Side-chain edits in a nanobody designed against a VapC family toxin

The target was a bacterial VapC family toxin from a type II toxin-antitoxin system.

Target sequence: MRLLLDTHVYLWVRADSDRLPLRFREAIADPRNMKFISSLSTAEIAVKRAVGKLDFDGPMHRPLVELGFDELSFSHEHARVLDSLPLKHRDPFDRMLIAQAIAEGLTLVTVDAKFSQYDVSLLPSV

Starting nanobody sequence: QLQLVESGGGLVQAGGSLRLSCTASGRVNSMGWFRQGPGKEREFVALIFKTFKGPYYADSVKGRFTISRDNAKNTLYLQMNSLKSEDTAVYYCAAERLDEEGLGLTMYWGKGTRVTVSS

This is the structural model for those sequences.
Amino acid sequence: MRLLLDTHVYLWVRADSDRLPLRFREAIADPRNMKFISSLSTAEIAVKRAVGKLDFDGPMHRPLVELGFDELSFSHEHARVLDSLPLKHRDPFDRMLIAQAIAEGLTLVTVDAKFSQYDVSLLPSV
Amino acid sequence: QLQLVESGGGLVQAGGSLRLSCTASGRVNSMGWFRQGPGKEREFVALIFKTFKGPYYADSVKGRFTISRDNAKNTLYLQMNSLKSEDTAVYYCAAERLDEEGLGLTMYWGKGTRVTVSS
């Protein structure tokens, strides 16, 4: 599978948190799966840090590289997909991530039930 | 809040061995070692997870250093063998912890322990 993590799942992987569902952990640990983290998640973290809602001061890239993650940039083509995306909810980072996953043929890894409202591939959490 | 206390640093001759320890004051799942040499930026050395496959090492230490943890003691270890003068640095224990809401990630650092490798 070609997996794209949402920001929360990325933070849970970083922390090796018990919040991470077992099925997600197994899929992320499987070396046969390609694993991506979006520049949108980097941007979301930076925005939240700037307003004091997130305390994140570790190196952003080193643990991801060591876990075999690849970075994925948000492109103009992804923005064009976003422009045609139905408005099912209002979170702009979520909708941009969904558009990126559709454009790149990726499977989203998220626990947020709102993502199921879109025609996008989702990894089952159970 | 979370405190990390390193020990085991010292002076050692090139080719020698040293074992560093780091005790955490609370539960952490992701722990690692970083180092800062004279005039250099802090750099990654090794990382260990509780549940993910690993451990992981910087290329400069692979085959010479071994990271391990004792979960019962909340203690992280770094066994350093075949030490080189380039390994001279202050070694920092680090851990990452989510906040209660699972939305924030904080990196905690120890005060560091000095390792000097003489020729």
């Amino acid at each position: 599978m070609r997996l794209l993590l949402d920001t929360h799942v990325y933070l849970w992987v970083r922390a090796d948190s018990d919040r991470l569902p077992l099925r997600f952990r197994e899929a992320i640990a499987d070396p046969r799966n390609m694993k991506f983290i979006s520049s949108l998640s980097t941007a979301e973290i930076a925005v939240k840090r700037a307003v004091g809602k997130l305390d994140f001061d570790g190196p952003m890239h080193r643990p991801l590289v060591e876990l075999g993650f690849d970075e994925l940039s948000f492109s103009h083509e992804h923005a064009r997909v976003l422009d045609s995306l139905p408005l099912k909810h209002r979170d702009p980072f979520d909708r941009m991530l969904i558009a990126q996953a559709i454009a790149e043929g990726l499977t989203l890894v998220t626990v947020d039930a709102k993502f199921s409202q879109y025609d996008v591939s989702l990894l089952p959490s159970v | 809040q979370l405190q990390l206390v390193e020990s085991g640093g010292g002076l050692v001759q090139a080719g020698g061995s040293l074992r560093l320890s780091c005790t955490a004051s609370g539960r952490v799942n992701s722990m690692g070692w970083f180092r800062q040499g004279p005039g250099k930026e802090r750099e990654f050395v090794a990382l260990i997870f509780k549940t993910f496959k690993g451990p992981y090492y910087a290329d400069s230490v692979k085959g010479r250093f071994t990271i391990s943890r004792d979960n019962a003691k909340n203690t992280l270890y770094l066994q350093m063998n075949s030490l080189k003068s380039e390994d001279t640095a202050v070694y920092y224990c680090a851990a990452e912890r989510l906040d209660e809401e699972g939305l924030g990630l904080t990196m905690y650092w120890g005060k560091g322990t000095r390792v000097t490798v003489s020729s």

All structures and binding effects described here were computed, not measured.

The first design combined Phe52→Arg in the binder's CDR2 loop with Leu105→Val in CDR3 (each chain is numbered sequentially), and computed binding went down. In the parent, the best design so far, Phe52 lay against target Val13, Arg25 and Ile28, and Leu105 against target Arg14 and Ala15. The variant could not be placed reliably on the target. Lost hydrophobic packing was a plausible cause, but the effects of the two edits could not be separated.

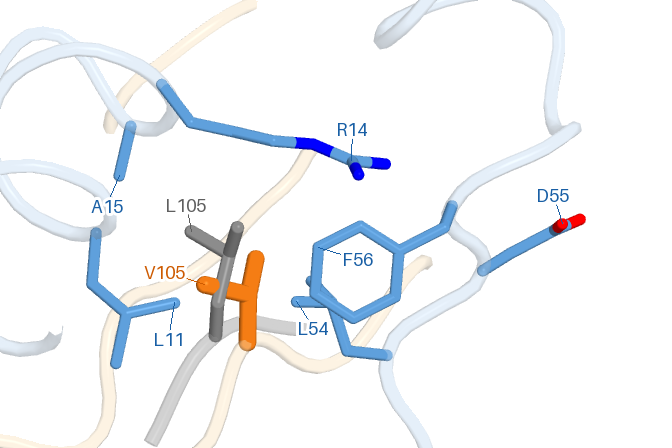
Leu105→Val near target Leu11, Arg14, Ala15 and Phe56, with the old side chain in gray, the new one in orange and target residues in blue. These views use one predicted model apiece and draw its polar contacts as dashes; a bond that most other predictions lack is treated as absent in the text.

Asn29→Leu in CDR1, together with Glu100→Arg in CDR3, also lowered computed binding. Asn29 had only grazed target Ala15, Asp16 and Ser17, while the backbone of Glu100 hydrogen-bonded to target Arg19. No dependable binding arrangement emerged. Repulsion between the new arginine and Arg19 may have contributed, although neither edit was tested alone.

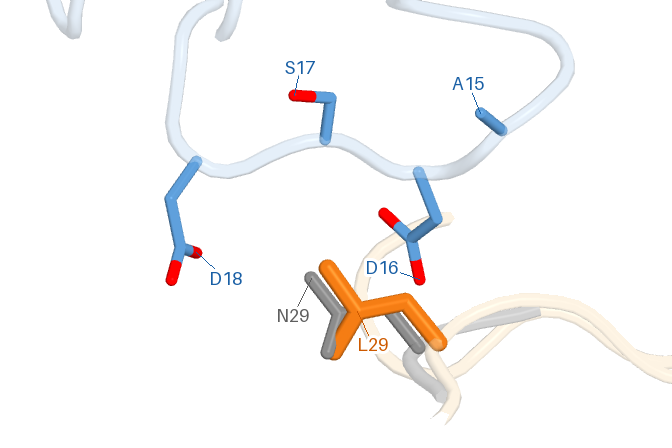
Asn29→Leu beside target Ala15, Asp16, Ser17 and Asp18.

With Glu101→Asp and Gly104→Ser in CDR3, computed binding stayed about level. Glu101 had scarcely reached target Arg19, whereas Asp101 hydrogen-bonded to it through the backbone. Ser104 rested on target Val51, replacing glycine's marginal contact with target Leu54, and binder Trp109 met target Pro59. The added contacts brought no evident benefit, and the parent was kept.

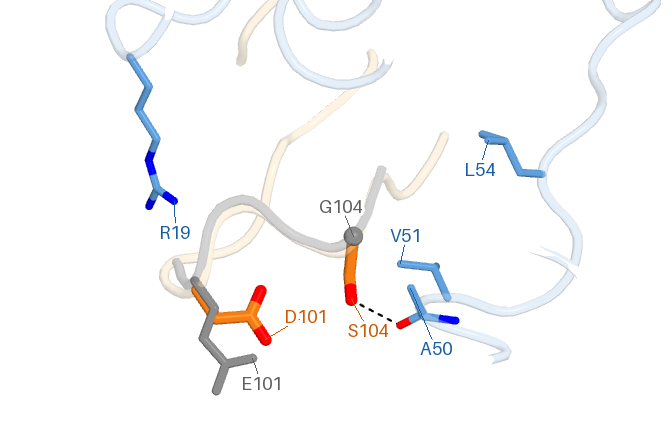
Gly104→Ser and Glu101→Asp with target Arg19, Ala50, Val51 and Leu54.

Ser30→Arg in CDR1 likewise left computed binding essentially unchanged. Where serine had skimmed target Arg14 and Ala15, arginine lay across both, reached target Asp16, Met60 and Pro63, and hydrogen-bonded to the backbones of Arg14 and Met60. Its positive charge also sat close to that of Arg14, which may have cancelled the gain. The edit was not retained.

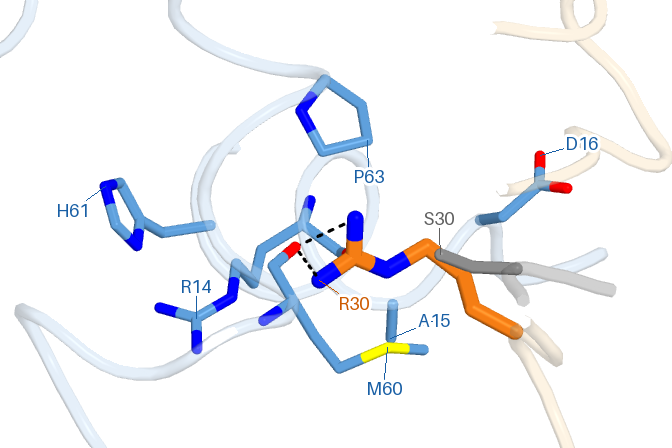
Ser30→Arg among target Arg14, Ala15, Asp16, Met60 and Pro63.

The single edit Leu105→Lys sent computed binding down. Leucine had packed against target Arg14 and Ala15, and the lysine variant had no well-defined position on the target. A charged amine was probably a poor substitute for a hydrocarbon side chain so near an arginine.

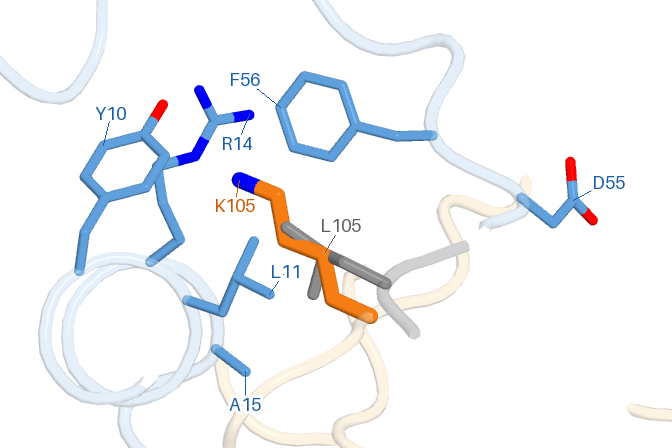
Leu105→Lys, overlaid on the parent's pose, with target Leu11, Arg14, Ala15 and Phe56.

Leu103→Ile in CDR3 raised computed binding. Leucine had contacted target His8, and isoleucine kept that contact while also reaching target Leu54. Elsewhere, binder Glu96 gained packing against target Arg14. Because leucine and isoleucine differ in branching rather than size, the benefit probably came from a closer fit in shape. This design became the parent.

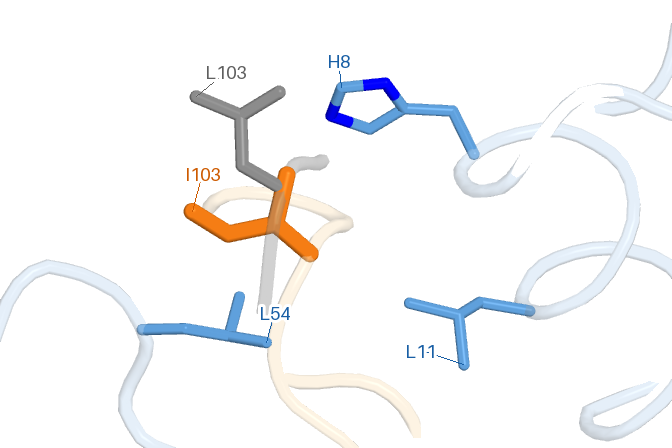
Leu103→Ile next to target His8, Leu11 and Leu54.

When Leu105→Val was made alone in the new parent, computed binding fell sharply. Here Leu105 sat against target Leu11, Arg14 and Phe56 and shared a backbone-to-backbone hydrogen bond with target Asp57. The valine variant yielded no trustworthy model of the complex. Valine is also hydrophobic but is shorter, which suggested that this position needed reach as well as nonpolar character.

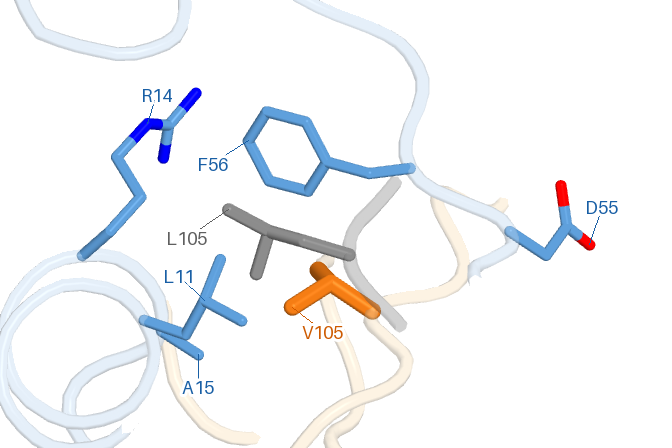
Leu105→Val with target Leu11, Arg14, Ala15, Asp55 and Phe56.

Gly102→Trp, in the same loop, drove computed binding far down. The glycine backbone had hydrogen-bonded to target Trp12, and with tryptophan the binder's placement became uncertain. The large ring may have lacked room, or the loop may have relied on a backbone shape that glycine adopts most easily.

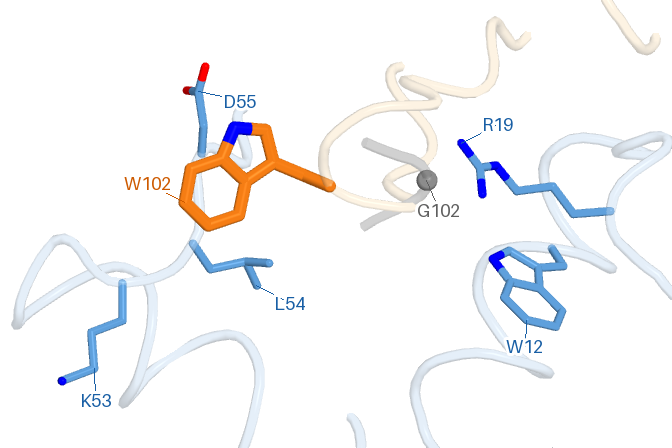
Gly102→Trp, overlaid on the parent's pose, with target Trp12, Arg19, Lys53 and Leu54.

After Ile103→Phe, computed binding went down. Phenylalanine still touched target His8 but gave up isoleucine's contact with target Leu54, and binder Leu98 came away from target Leu11. In this parent, the ring apparently could not preserve the packing around the smaller, branched side chain.

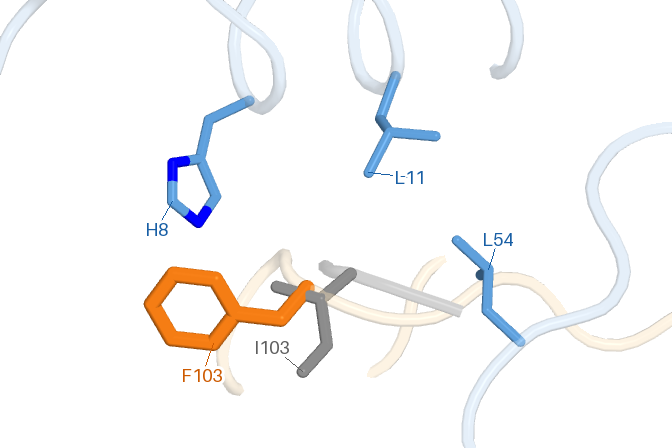
Ile103→Phe beside target His8, Leu11 and Leu54.

Ser30→Thr in CDR1 produced a large rise in computed binding. Serine had made only glancing contact with target Arg14, Ala15 and Asp16. Threonine hydrogen-bonded to the backbones of Arg14 and Ala15, and its own backbone paired with that of Ala15. Its extra methyl group may have held the hydroxyl in a useful orientation, without the charge that arginine had brought. Binder Phe34 also gained contact with target Asp57 and Gly58, and binder Phe44 with target Pro59. Packing was lost between binder Thr51 and target Asp16 and Arg25, and between binder Phe52 and target Ile28. Thr30 was carried forward with Ile103.

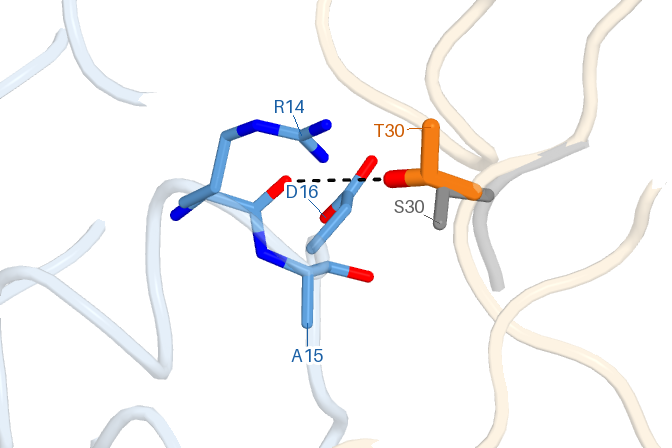
Ser30→Thr with target Arg14, Ala15 and Asp16, the old binder superimposed on the new pose.

The next design paired Leu98→Val with Leu105→Tyr in CDR3, and computed binding went up. Val98 stayed against target Trp12, as leucine had. In this parent, Leu105 touched target Phe56 and formed a backbone-to-backbone hydrogen bond with target Asp55. Tyrosine preserved both interactions and extended over target Leu11, Ala15 and Leu54, while binder Arg42 gained a salt bridge to target Asp57. Fuller coverage of the hydrophobic patch was a plausible explanation, but neither edit was isolated. Both passed into the parent.

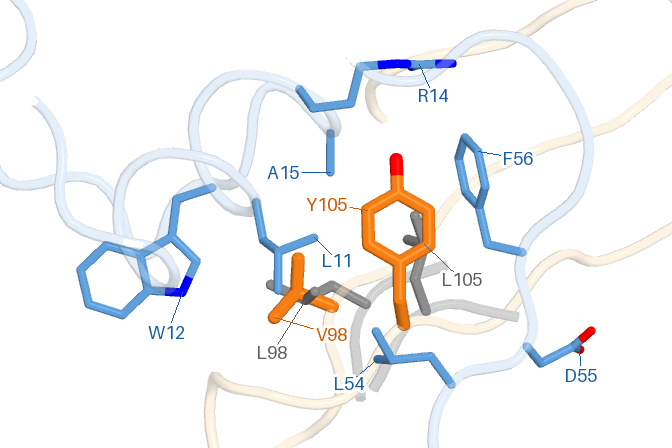
Leu105→Tyr and Leu98→Val with target Leu11, Trp12, Ala15, Leu54, Asp55 and Phe56.

Tyr56→Glu, just after CDR2, brought computed binding down steeply. The tyrosine had spanned target Pro59, Arg62, Pro63 and Glu66, whereas glutamate only brushed target Gly68, and the binder shifted. Binder Arg27 lost its salt bridge to target Asp18, and binder Asn29 its hold on target Asp16. New contacts from binder Phe52, Val98 and Ile103 did not compensate. Removing a broad ring and introducing negative charge near Glu66 probably both mattered.

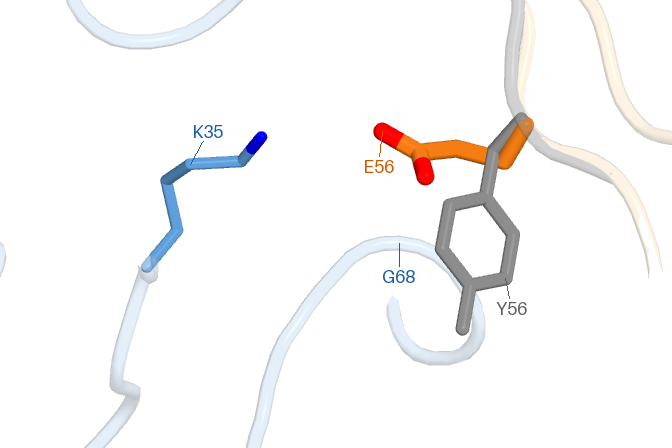
Tyr56→Glu with target Lys35 and Gly68, the old binder superimposed on the new pose.

Glu100→Ser made little difference to computed binding. Both residues hydrogen-bonded to target Arg19 through the binder's backbone, so the acidic side chain appeared dispensable. The parent kept Glu100.

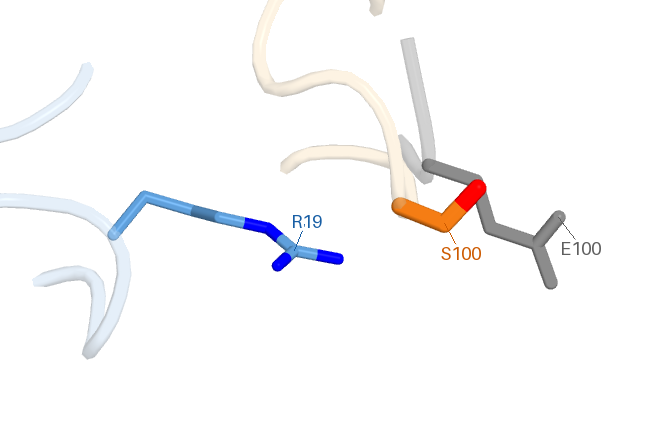
Glu100→Ser next to target Arg19.

With Phe52→Leu in CDR2, computed binding declined. Leucine retained the backbone hydrogen bond to target Asp16 and the contact with target Leu67, but not the ring's packing against target Val13 and Asp16. Binder Phe49 also lost contact with target Arg14, and binder Thr51 its hydrogen bond to target Arg25. The larger ring seemed both to fill this site and to help position its neighbors.

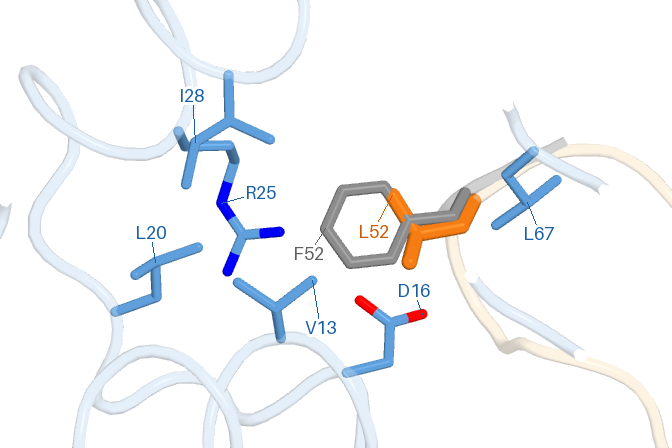
Phe52→Leu among target Val13, Asp16, Arg25, Ile28 and Leu67.

Phe49→Ser, also in CDR2, caused a large drop in computed binding. Phenylalanine had bridged target Arg14, Asp16 and Leu67, of which serine reached only Asp16. Backbone hydrogen bonds from binder Thr30 to target Ala15 and from binder Phe52 to Asp16 disappeared as well. The ring's bulk therefore appeared to support the polar contacts around it.

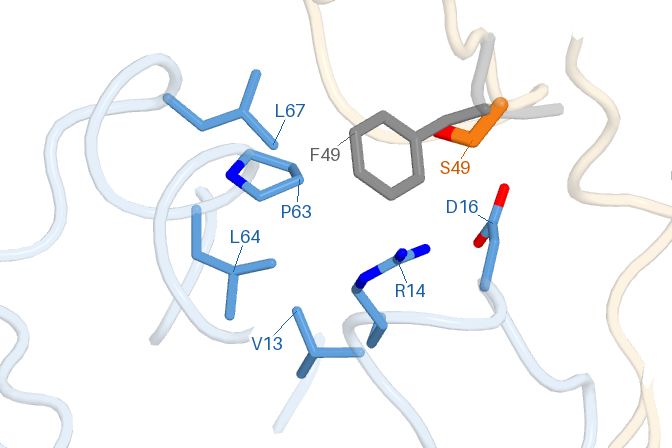
Phe49→Ser with target Val13, Arg14, Asp16, Pro63 and Leu67.

Combining Thr51→Ile in CDR2 with Gly102→Asp in CDR3 lowered computed binding greatly. Isoleucine kept the backbone hydrogen bond to target Asp16 but, lacking a hydroxyl, replaced threonine's side-chain hydrogen bonds to target Asp16 and Arg25 with simple packing. Gly102 had lightly touched target His8, Trp12 and Arg19, while Asp102 found no lasting partner. Binder Phe52 regained target Ile28 but lost its backbone bond to Asp16, and binder Ile103 left target His8. Either edit, or both, could have been responsible.

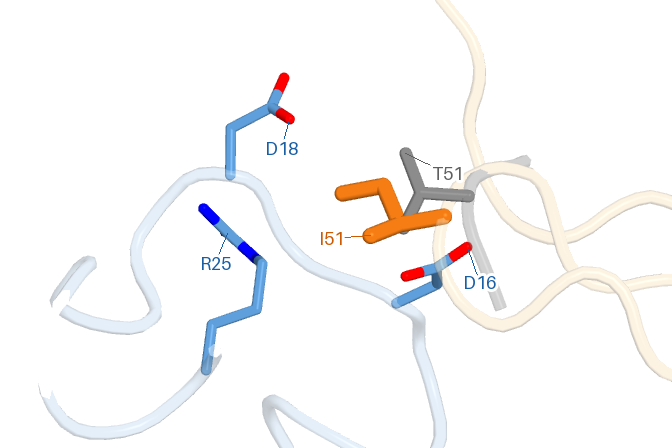
Thr51→Ile beside target Asp16, Asp18 and Arg25.

In a design carrying Phe49→Ser and Tyr105→Ile, computed binding fell far below that of the parent. Ser49 again touched only target Asp16. Ile105 stayed on target Leu11, Ala15 and Phe56 but lacked tyrosine's contact with target Leu54 and its backbone bond to target Asp55. Binder Thr30 lost hydrogen bonds to the target backbone at Arg14 and Ala15, and binder Phe34 separated from target Gly58. Since Phe49→Ser alone had caused a large drop, the effect of Ile105 remained unclear.

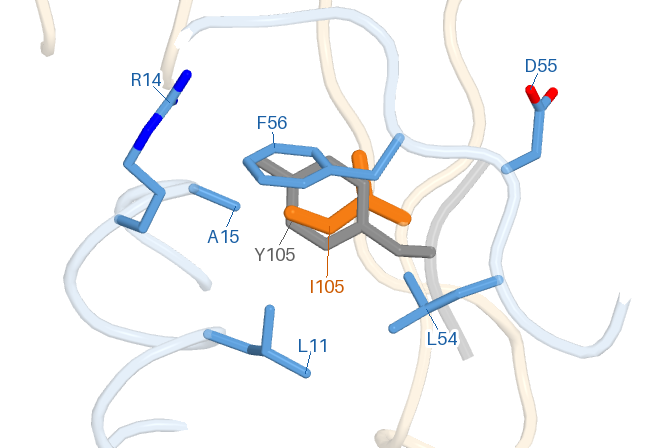
Tyr105→Ile with target Leu11, Ala15, Leu54, Asp55 and Phe56.

Ile103→Phe, repeated in the current parent, left computed binding roughly where it was. Both side chains contacted only target His8. Unlike in the earlier parent, isoleucine had no packing against target Leu54 to lose, which may explain why the same edit was now tolerated. Ile103 was retained.

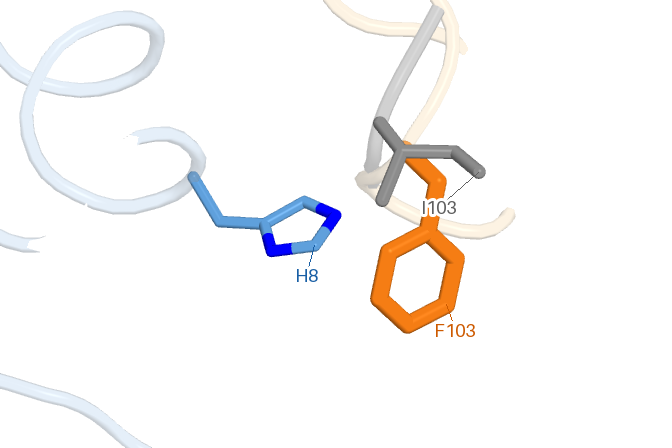
Ile103→Phe next to target His8.

The best design overall carried Ser30→Thr, Leu98→Val, Leu103→Ile and Leu105→Tyr. Its computed binding was far above that of the starting nanobody, and its interface was predicted with confidence.

Final nanobody sequence: QLQLVESGGGLVQAGGSLRLSCTASGRVNTMGWFRQGPGKEREFVALIFKTFKGPYYADSVKGRFTISRDNAKNTLYLQMNSLKSEDTAVYYCAAERVDEEGIGYTMYWGKGTRVTVSS

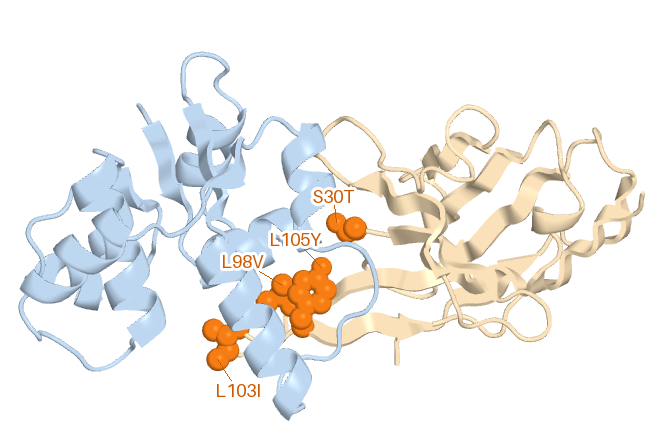
The final complex, with the target in pale blue, the binder in pale orange and the side chains that differ from the start as orange spheres.

Taken together, the predictions favored a binder that hydrogen-bonded to the target's Arg14 to Asp16 segment and surrounded those bonds with aromatic packing. Threonine served best at binder position 30, where it engaged the target backbone, and binder Thr51 offered a hydroxyl to target Asp16 and Arg25. Rings were preferred at binder Phe49 and Phe52, against target Asp16 and Leu67, and at binder Tyr56, along the target surface from Pro59 to Glu66. Salt bridges from binder Arg27, Arg42 and Glu96 to target Asp18, Asp57 and Arg14, respectively, accompanied this core, although no edit tested them directly.

In CDR3, the predictions favored a large, mostly nonpolar side chain at position 105 over target Leu11, Ala15, Leu54 and Phe56. The best design had tyrosine there, together with Val98 on target Trp12. Isoleucine suited position 103 beside target His8, with phenylalanine tolerated only in the later parent, and position 100 acted through its backbone. The predictions argued against shrinking the rings at binder positions 49 and 52, placing glutamate at 56, adding bulk at Gly102, or using valine or lysine at 105.